# Minibinder variants against a Pseudomonadota nucleic acid-binding protein

The target is a nucleic acid-binding protein from Pseudomonadota.

Target sequence: MPRYVLSPDAALHVVGQAAAPSADALLAPTLLRPEVLDRLYRAARAGELTASEAEARRRRFDGLKVRYLGDRVLRRTAWKIAEEAGEDGTGRAEYVALTQLQADALVTEDAALTALAQGRAPVRPLSVLS

Starting binder sequence: SYAEYAFTEAALRVLREIEEEGLELEPDEVIELMYDEFIDIMGLTEEEEEEVYKFKLEIYLMYLEFYEAYQAQ

This is the structural model for those sequences.
Amino acid sequence: MPRYVLSPDAALHVVGQAAAPSADALLAPTLLRPEVLDRLYRAARAGELTASEAEARRRRFDGLKVRYLGDRVLRRTAWKIAEEAGEDGTGRAEYVALTQLQADALVTEDAALTALAQGRAPVRPLSVLS
Amino acid sequence: SYAEYAFTEAALRVLREIEEEGLELEPDEVIELMYDEFIDIMGLTEEEEEEVYKFKLEIYLMYLEFYEAYQAQ
């Protein structure tokens, strides 16, 4: 069974669906939690979601079976990737690092994250989660 | 074995720190602190840490089971 790293855009995709994702082996950096919360807040503030819709998606996100990792090996690997790539922070690099360390692929369609993963970790489209 | 000692000792040190400091942490945060403490007690070099990381998810599940049992008391 493939192990996938869930990016913020992949998490938003999953919680926007009516059904739970088909993949049962989901990993993420602990960073995913505040990232998803922030994105849902911003969507609600922009009028893209109602307050009720954002609340429902937060609850679905909290119910996802995801293993969250945030140890020092992950952080050290993310730092190295960010330095090599010239990133302006380490956030995207955490998703790439976790994929290198523990997973078969990173699930994302975000352009910047896909570009960072190029040559570093396999990427799969959001549809693998359906 | 020393690894079995380190596993249990790491968990106990982290739980003691949480209680003494009055921390409110998510279960995954507790488990990740236990992992880092385990590595410290084992006294591993960075190279050895990378080798042990192949077992990270197995160790994670062992700590999750430990922590769930602890909380059920």

Nothing here is measured experimentally: both the structures and the effects on binding are computed predictions.

## Mutant 1: Y60→K

What happens when lysine replaces a tyrosine in the binder's third helix?

Prediction: The mutant is a poorer predicted binder than the parent sequence, meaning the best design so far, here the starting one. Binder Y60 rests against target L69, and a charged side chain probably suits that leucine less than a ring does. The mutant cannot be placed reliably on the target, and the change is dropped.

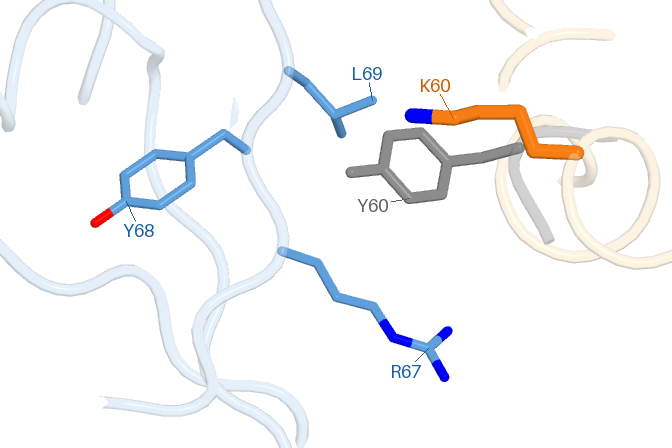
Y60→K beside target R67, Y68 and L69, with the old side chain gray, the new one orange and target residues blue. Dashes in these pictures mark polar contacts in a single prediction; only those that persist from model to model count as bonds in the text.

## Mutant 2: I39→Y and E46→D

How does the binder fare with a ring in helix 2 and a shorter acid in helix 3?

Prediction: It is about as good a predicted binder as the parent sequence, which stays. Binder I39 packs against target R72, whereas Y39 only grazes it. D46 keeps E46's packing with target R76 and adds a salt bridge and a backbone hydrogen bond. Elsewhere, binder E50 pairs with target R76 and Y60 reaches target R67, while L57 leaves target L27. Gains and losses may cancel.

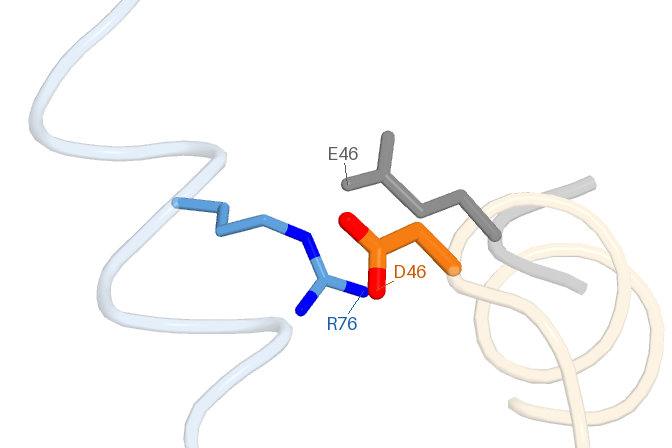
E46→D beside target R76.

## Mutant 3: E32→L and Y60→I

What do branched nonpolar side chains do at these two positions?

Prediction: They give a much poorer predicted binder, and neither is kept. Binder E32, in helix 2, hydrogen-bonds to the backbone of the target loop at G70 and D71, which leucine's side chain cannot do. Isoleucine also removes the ring lying against target L69. With no dependable model of this complex, either loss could be responsible.

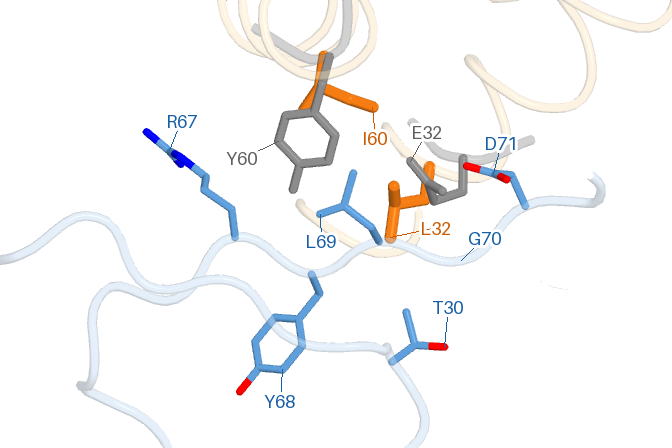
E32→L and Y60→I with target T30 and R67 through D71.

## Mutant 4: E32→Q and Y53→Q

What if glutamine replaces both an acid and an aromatic residue?

Prediction: This is a far poorer predicted binder, so the parent sequence stands. Binder Y53, in helix 3, nestles among target D71, V73, L101 and Q102 and hydrogen-bonds to D71. Glutamine offers less packing surface, a plausible cost. However, the mutant's position is uncertain, and the change at binder position 32 may also contribute.

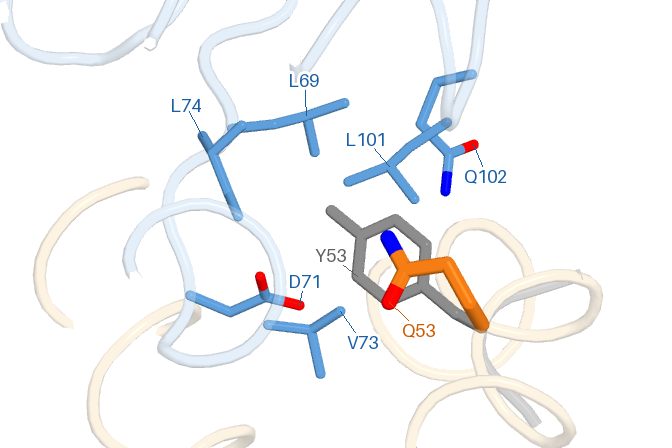
Y53→Q among target D71, V73, L101 and Q102.

## Mutant 5: E32→M and L57→Q

How does a nonpolar change in helix 2 combine with a polar one in helix 3?

Prediction: A much poorer predicted binder results, and it is set aside. Methionine cannot reproduce binder E32's hydrogen bonds to the target loop. Binder L57 lies against target R3, L27, L69 and Q102, but where glutamine would sit is unresolved. The pair gives no verdict on either change alone.

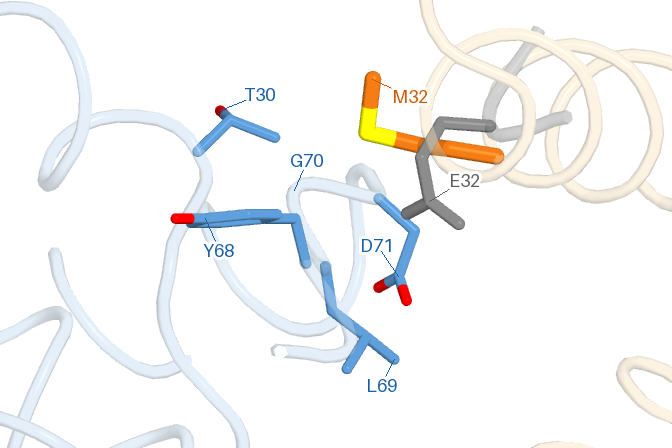
E32→M near target Y68, L69, G70 and D71.

## Mutant 6: E46→P and L61→Y

What follows from putting proline and tyrosine into helix 3?

Prediction: The mutant is a poorer predicted binder and is not carried forward. In the parent sequence, E46 leans on target R76 and L61 on target R67. Proline removes an acid beside an arginine and restricts the backbone, while tyrosine needs more room than leucine. Either might matter, but there is no trustworthy bound structure to decide.

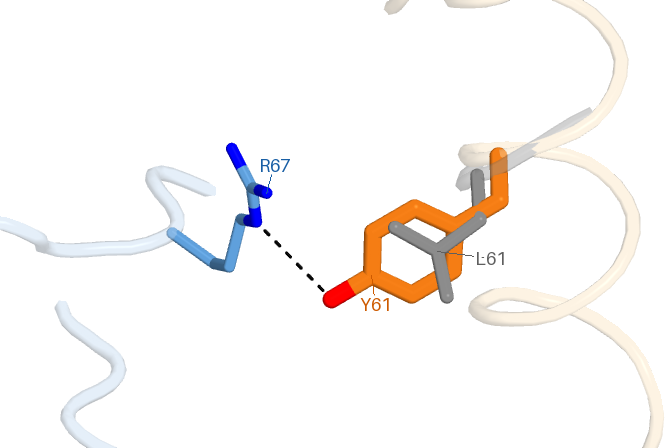
L61→Y beside target R67.

## Mutant 7: K56→Y and L57→E

How do tyrosine and glutamate fare as neighbours in helix 3?

Prediction: Together they make a poorer predicted binder, leaving the parent sequence in place. Binder K56 forms a salt bridge with target D71, which neutral tyrosine cannot replace. Glutamate brings charge to where binder L57 meets target L27 and L69. Both are possible costs, although the new contacts cannot be established.

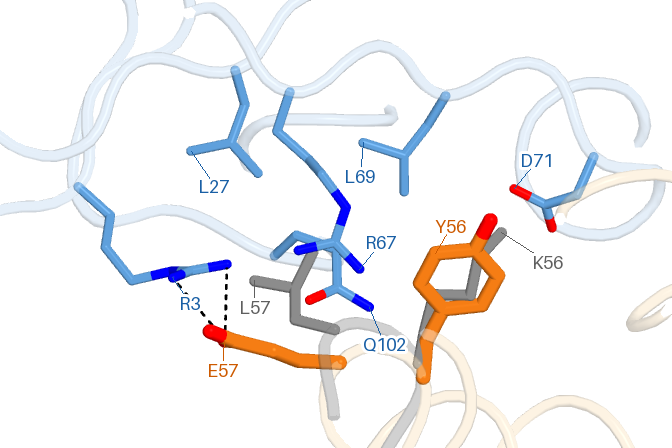
K56→Y and L57→E with target R3, L27, R67, L69, D71 and Q102.

## Mutant 8: E32→I and Y53→W

What is the effect of isoleucine at position 32 and a larger ring at 53?

Prediction: The design is a poorer predicted binder, and both changes are dropped. Isoleucine has no polar group to offer the target backbone at G70 and D71. Tryptophan lacks tyrosine's hydroxyl and may fit awkwardly between target V73, L101 and Q102. These are inferences from the parent sequence, since the mutant has no clear placement.

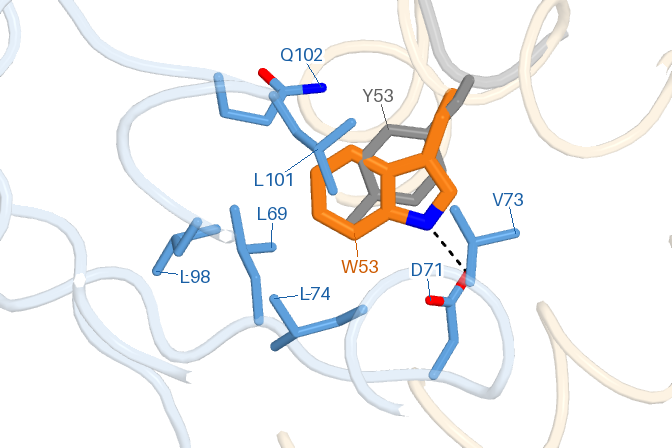
Y53→W among target D71, V73, L74, L98, L101 and Q102.

## Mutant 9: I39→L

What happens when an isoleucine in helix 2 becomes its isomer, leucine?

Prediction: The mutant is a far better predicted binder and becomes the parent sequence. Both side chains pack against target R72, so the contacts do not explain the gain. Leucine branches farther from the backbone and generally favors helices more, so it may steady helix 2 or sit more comfortably along the arginine.

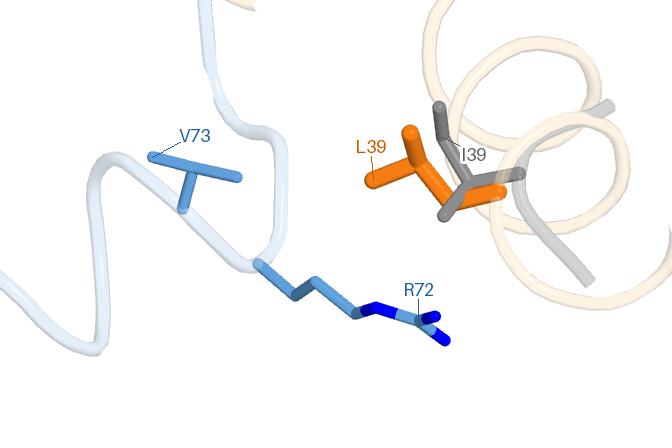
I39→L beside target R72 and V73.

## Mutant 10: K56→L

How does the binder respond to leucine in place of this lysine?

Prediction: It becomes a much poorer predicted binder, so K56 stays. In the current parent sequence, K56 touches target L69 and forms a salt bridge with target D71. Leucine could offer packing but no charge. Although its placement is uncertain, this single change suggests that the charge pair matters.

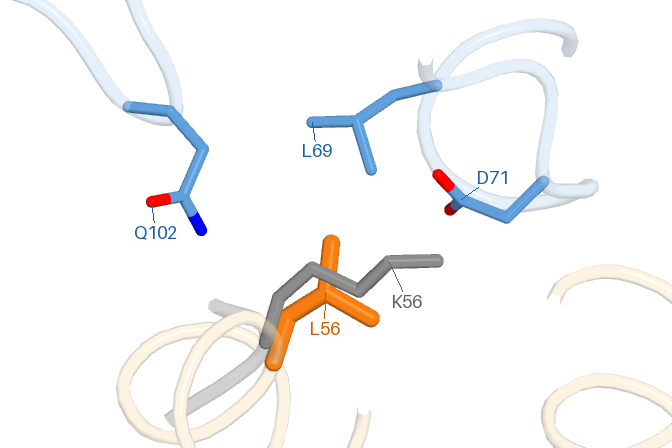
K56→L near target L69, D71 and Q102.

## Mutant 11: L39→K and Y53→F

What comes of adding a positive charge at 39 and removing the hydroxyl at 53?

Prediction: The result is a far poorer predicted binder, which is discarded. Lysine would bring like charge to where binder L39 meets target R72. Phenylalanine keeps the ring, but its side chain cannot hydrogen-bond to target D71. No reliable complex emerges, and the two effects cannot be separated.

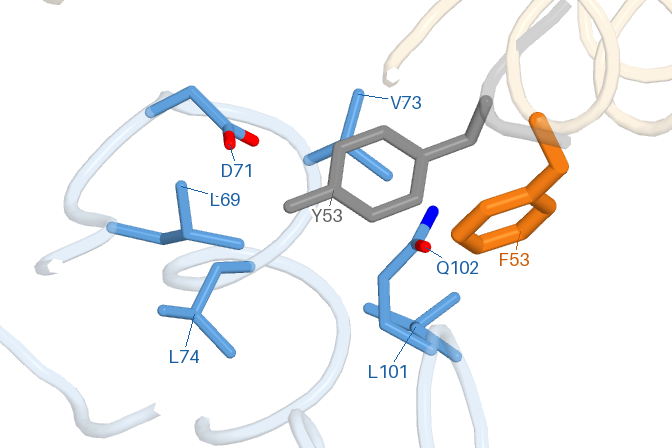
Y53→F, overlaid on the earlier design's pose, among target D71, V73, L101 and Q102.

## Mutant 12: K56→Y and L57→Q

What if tyrosine at 56 has glutamine as its neighbour?

Prediction: Compared with the parent sequence, which is retained, this is a much poorer predicted binder. Its contacts are unresolved, but it gives up the lysine that pairs with target D71, as K56→L does. That could be enough to explain the drop, leaving the effect of binder Q57 unknown.

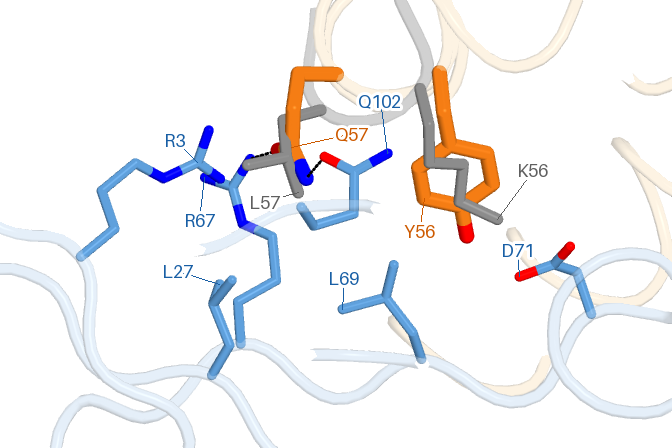
K56→Y and L57→Q with target R3, L27, R67, L69, D71 and Q102.

## Mutant 13: L39→I and K56→Y

How does tyrosine at 56 combine with a return to isoleucine at 39?

Prediction: The pair yields a far poorer predicted binder and is not kept. It undoes the favorable change beside target R72 and removes the positive charge facing target D71. Earlier single changes suggest that both hurt, though this mutant's bound arrangement remains undetermined.

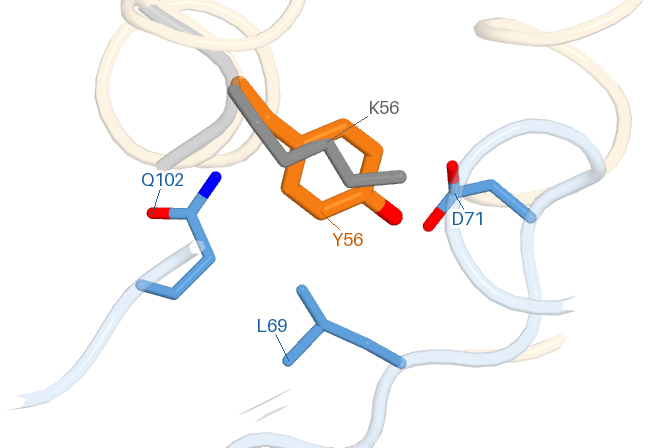
K56→Y near target L69, D71 and Q102.

## Mutant 14: E32→N and E50→L

What happens when two glutamates give way to asparagine and leucine?

Prediction: This mutant is a better predicted binder, and both changes join L39 in the parent sequence. Binder N32 still packs against target L69 and G70, and hydrogen-bonds to the target backbone at Y68 and G70 instead of G70 and D71. Being neutral, it also avoids E32's like-charge approach to target D71.

In helix 3, L50 gives up E50's salt bridge to target K80 and only brushes target V73, T77 and L101. Binder L57 gains contact with target R67. Relief of repulsion at position 32 is a plausible explanation, but neither change is tested alone.

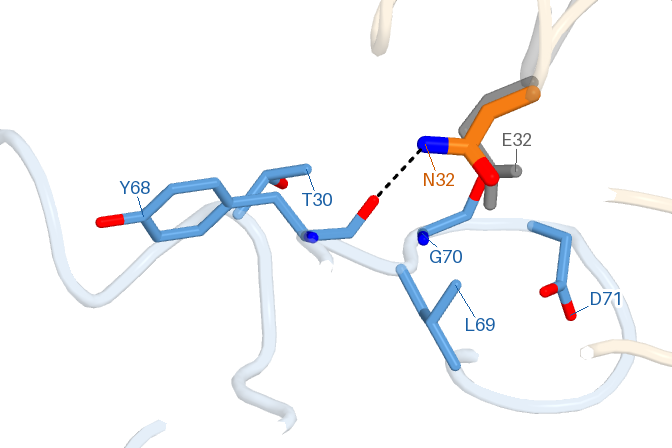
E32→N near target Y68, L69, G70 and D71.

## Mutant 15: L57→E and Y60→V

How do an acid at 57 and a small nonpolar residue at 60 affect the design?

Prediction: They make it a much poorer predicted binder, and neither is adopted. Binder E57 forms a salt bridge with target R3 in place of L57's packing against target R3, L27 and R67. V60 makes no lasting contact, whereas Y60 rests on target L69. The lost packing seems to outweigh the new charge pairs, including one between binder E46 and target K80.

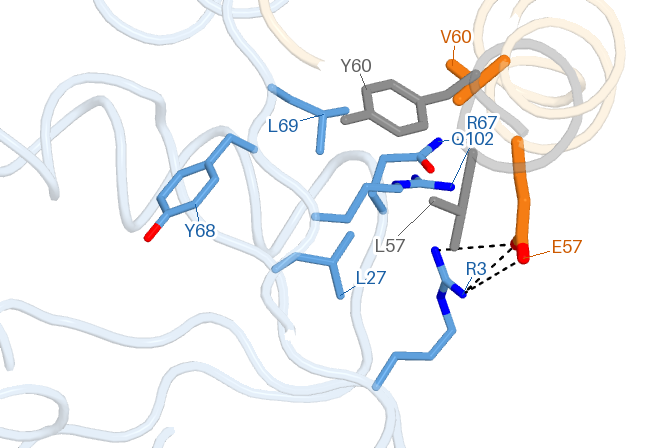
L57→E and Y60→V with target R3, L27, R67, Y68, L69 and Q102.

## Mutant 16: D40→Q and L57→Q

What does glutamine do in place of both an aspartate and a leucine?

Prediction: A better predicted binder results, and it becomes the parent sequence. In helix 2, Q40 trades D40's salt bridge with target R72 for a hydrogen bond. Binder Q57 keeps leucine's contact with target R3, leaves target L27, and hydrogen-bonds to target R67 and Q102. Binder E46 gains a salt bridge to target K80, and binder K56 shifts its packing from target L69 to Q102. This comparison credits only the pair.

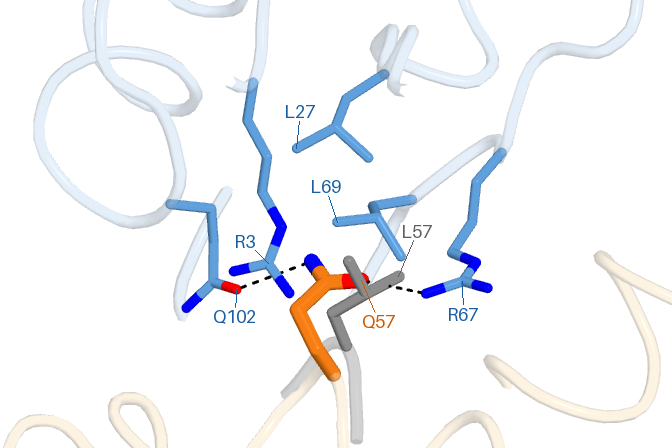
L57→Q among target R3, L27, R67, L69 and Q102.

## Mutant 17: Q57→L

What if position 57 returns to leucine while Q40 remains?

Prediction: The reversal is a poorer predicted binder, so Q57 stays. Leucine packs against target R3, L27 and L69 but loses the hydrogen bonds to target R67 and Q102. Binder K56 moves back from target Q102 to L69, and binder L61 loses contact with target R67. This isolates a benefit of glutamine in this background, probably because a neutral amide suits the polar groups around it.

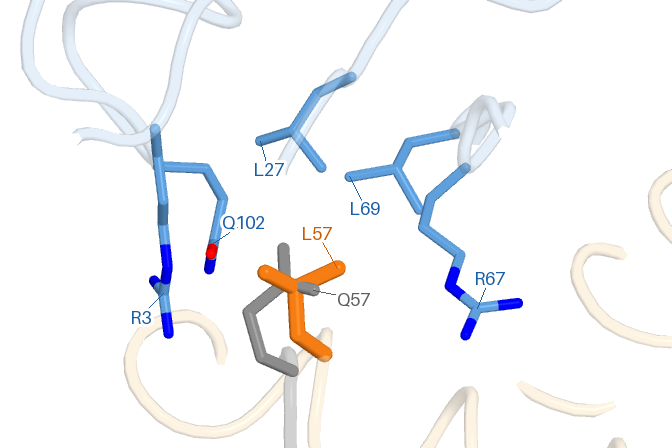
Q57→L among target R3, L27, R67, L69 and Q102.

## The design with E32→N, I39→L, D40→Q, E50→L and L57→Q

Mutant 16 is the best overall. It is a far better predicted binder than the starting design, and its interface is modelled with confidence.

Final binder sequence: SYAEYAFTEAALRVLREIEEEGLELEPDEVINLMYDEFLQIMGLTEEEELEVYKFKQEIYLMYLEFYEAYQAQ

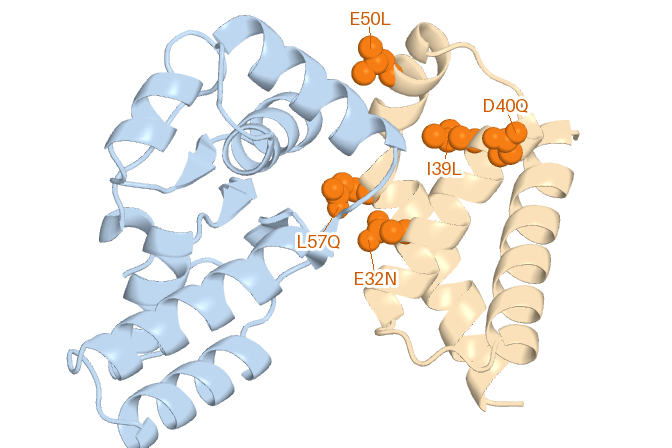
The whole final complex, with the target pale blue, the binder pale orange and side chains that differ from the start as orange spheres.

## What this target wants from a binder

Along binder helix 2, the predictions favor leucine over isoleucine at 39, against target R72. At 32 they point to a short, neutral side chain that hydrogen-bonds to the target backbone, although N32, like Q40 and L50, is supported only as part of a pair. Binder acids meet the surrounding positive charges: D28 pairs with target R33, D36 with R75, E46 with R76 and K80, and E49 with R72 and R76. Their individual importance is untested.

Along helix 3, the predictions favor Y53 to pack and hydrogen-bond at target D71, positive K56 to pair with that same aspartate, and neutral Q57 to link target R67 and Q102. Binder Y60 supplies a ring against target R67 and L69, with binder L61 adding nonpolar contact at that arginine.

The clearest things to avoid are leucine at 56 or 57 and isoleucine at 39. Lysine at 60 also fares poorly on its own. Paired changes argue less directly against nonpolar residues at 32, an acid at 57, losing the ring at 60, and replacing Y53.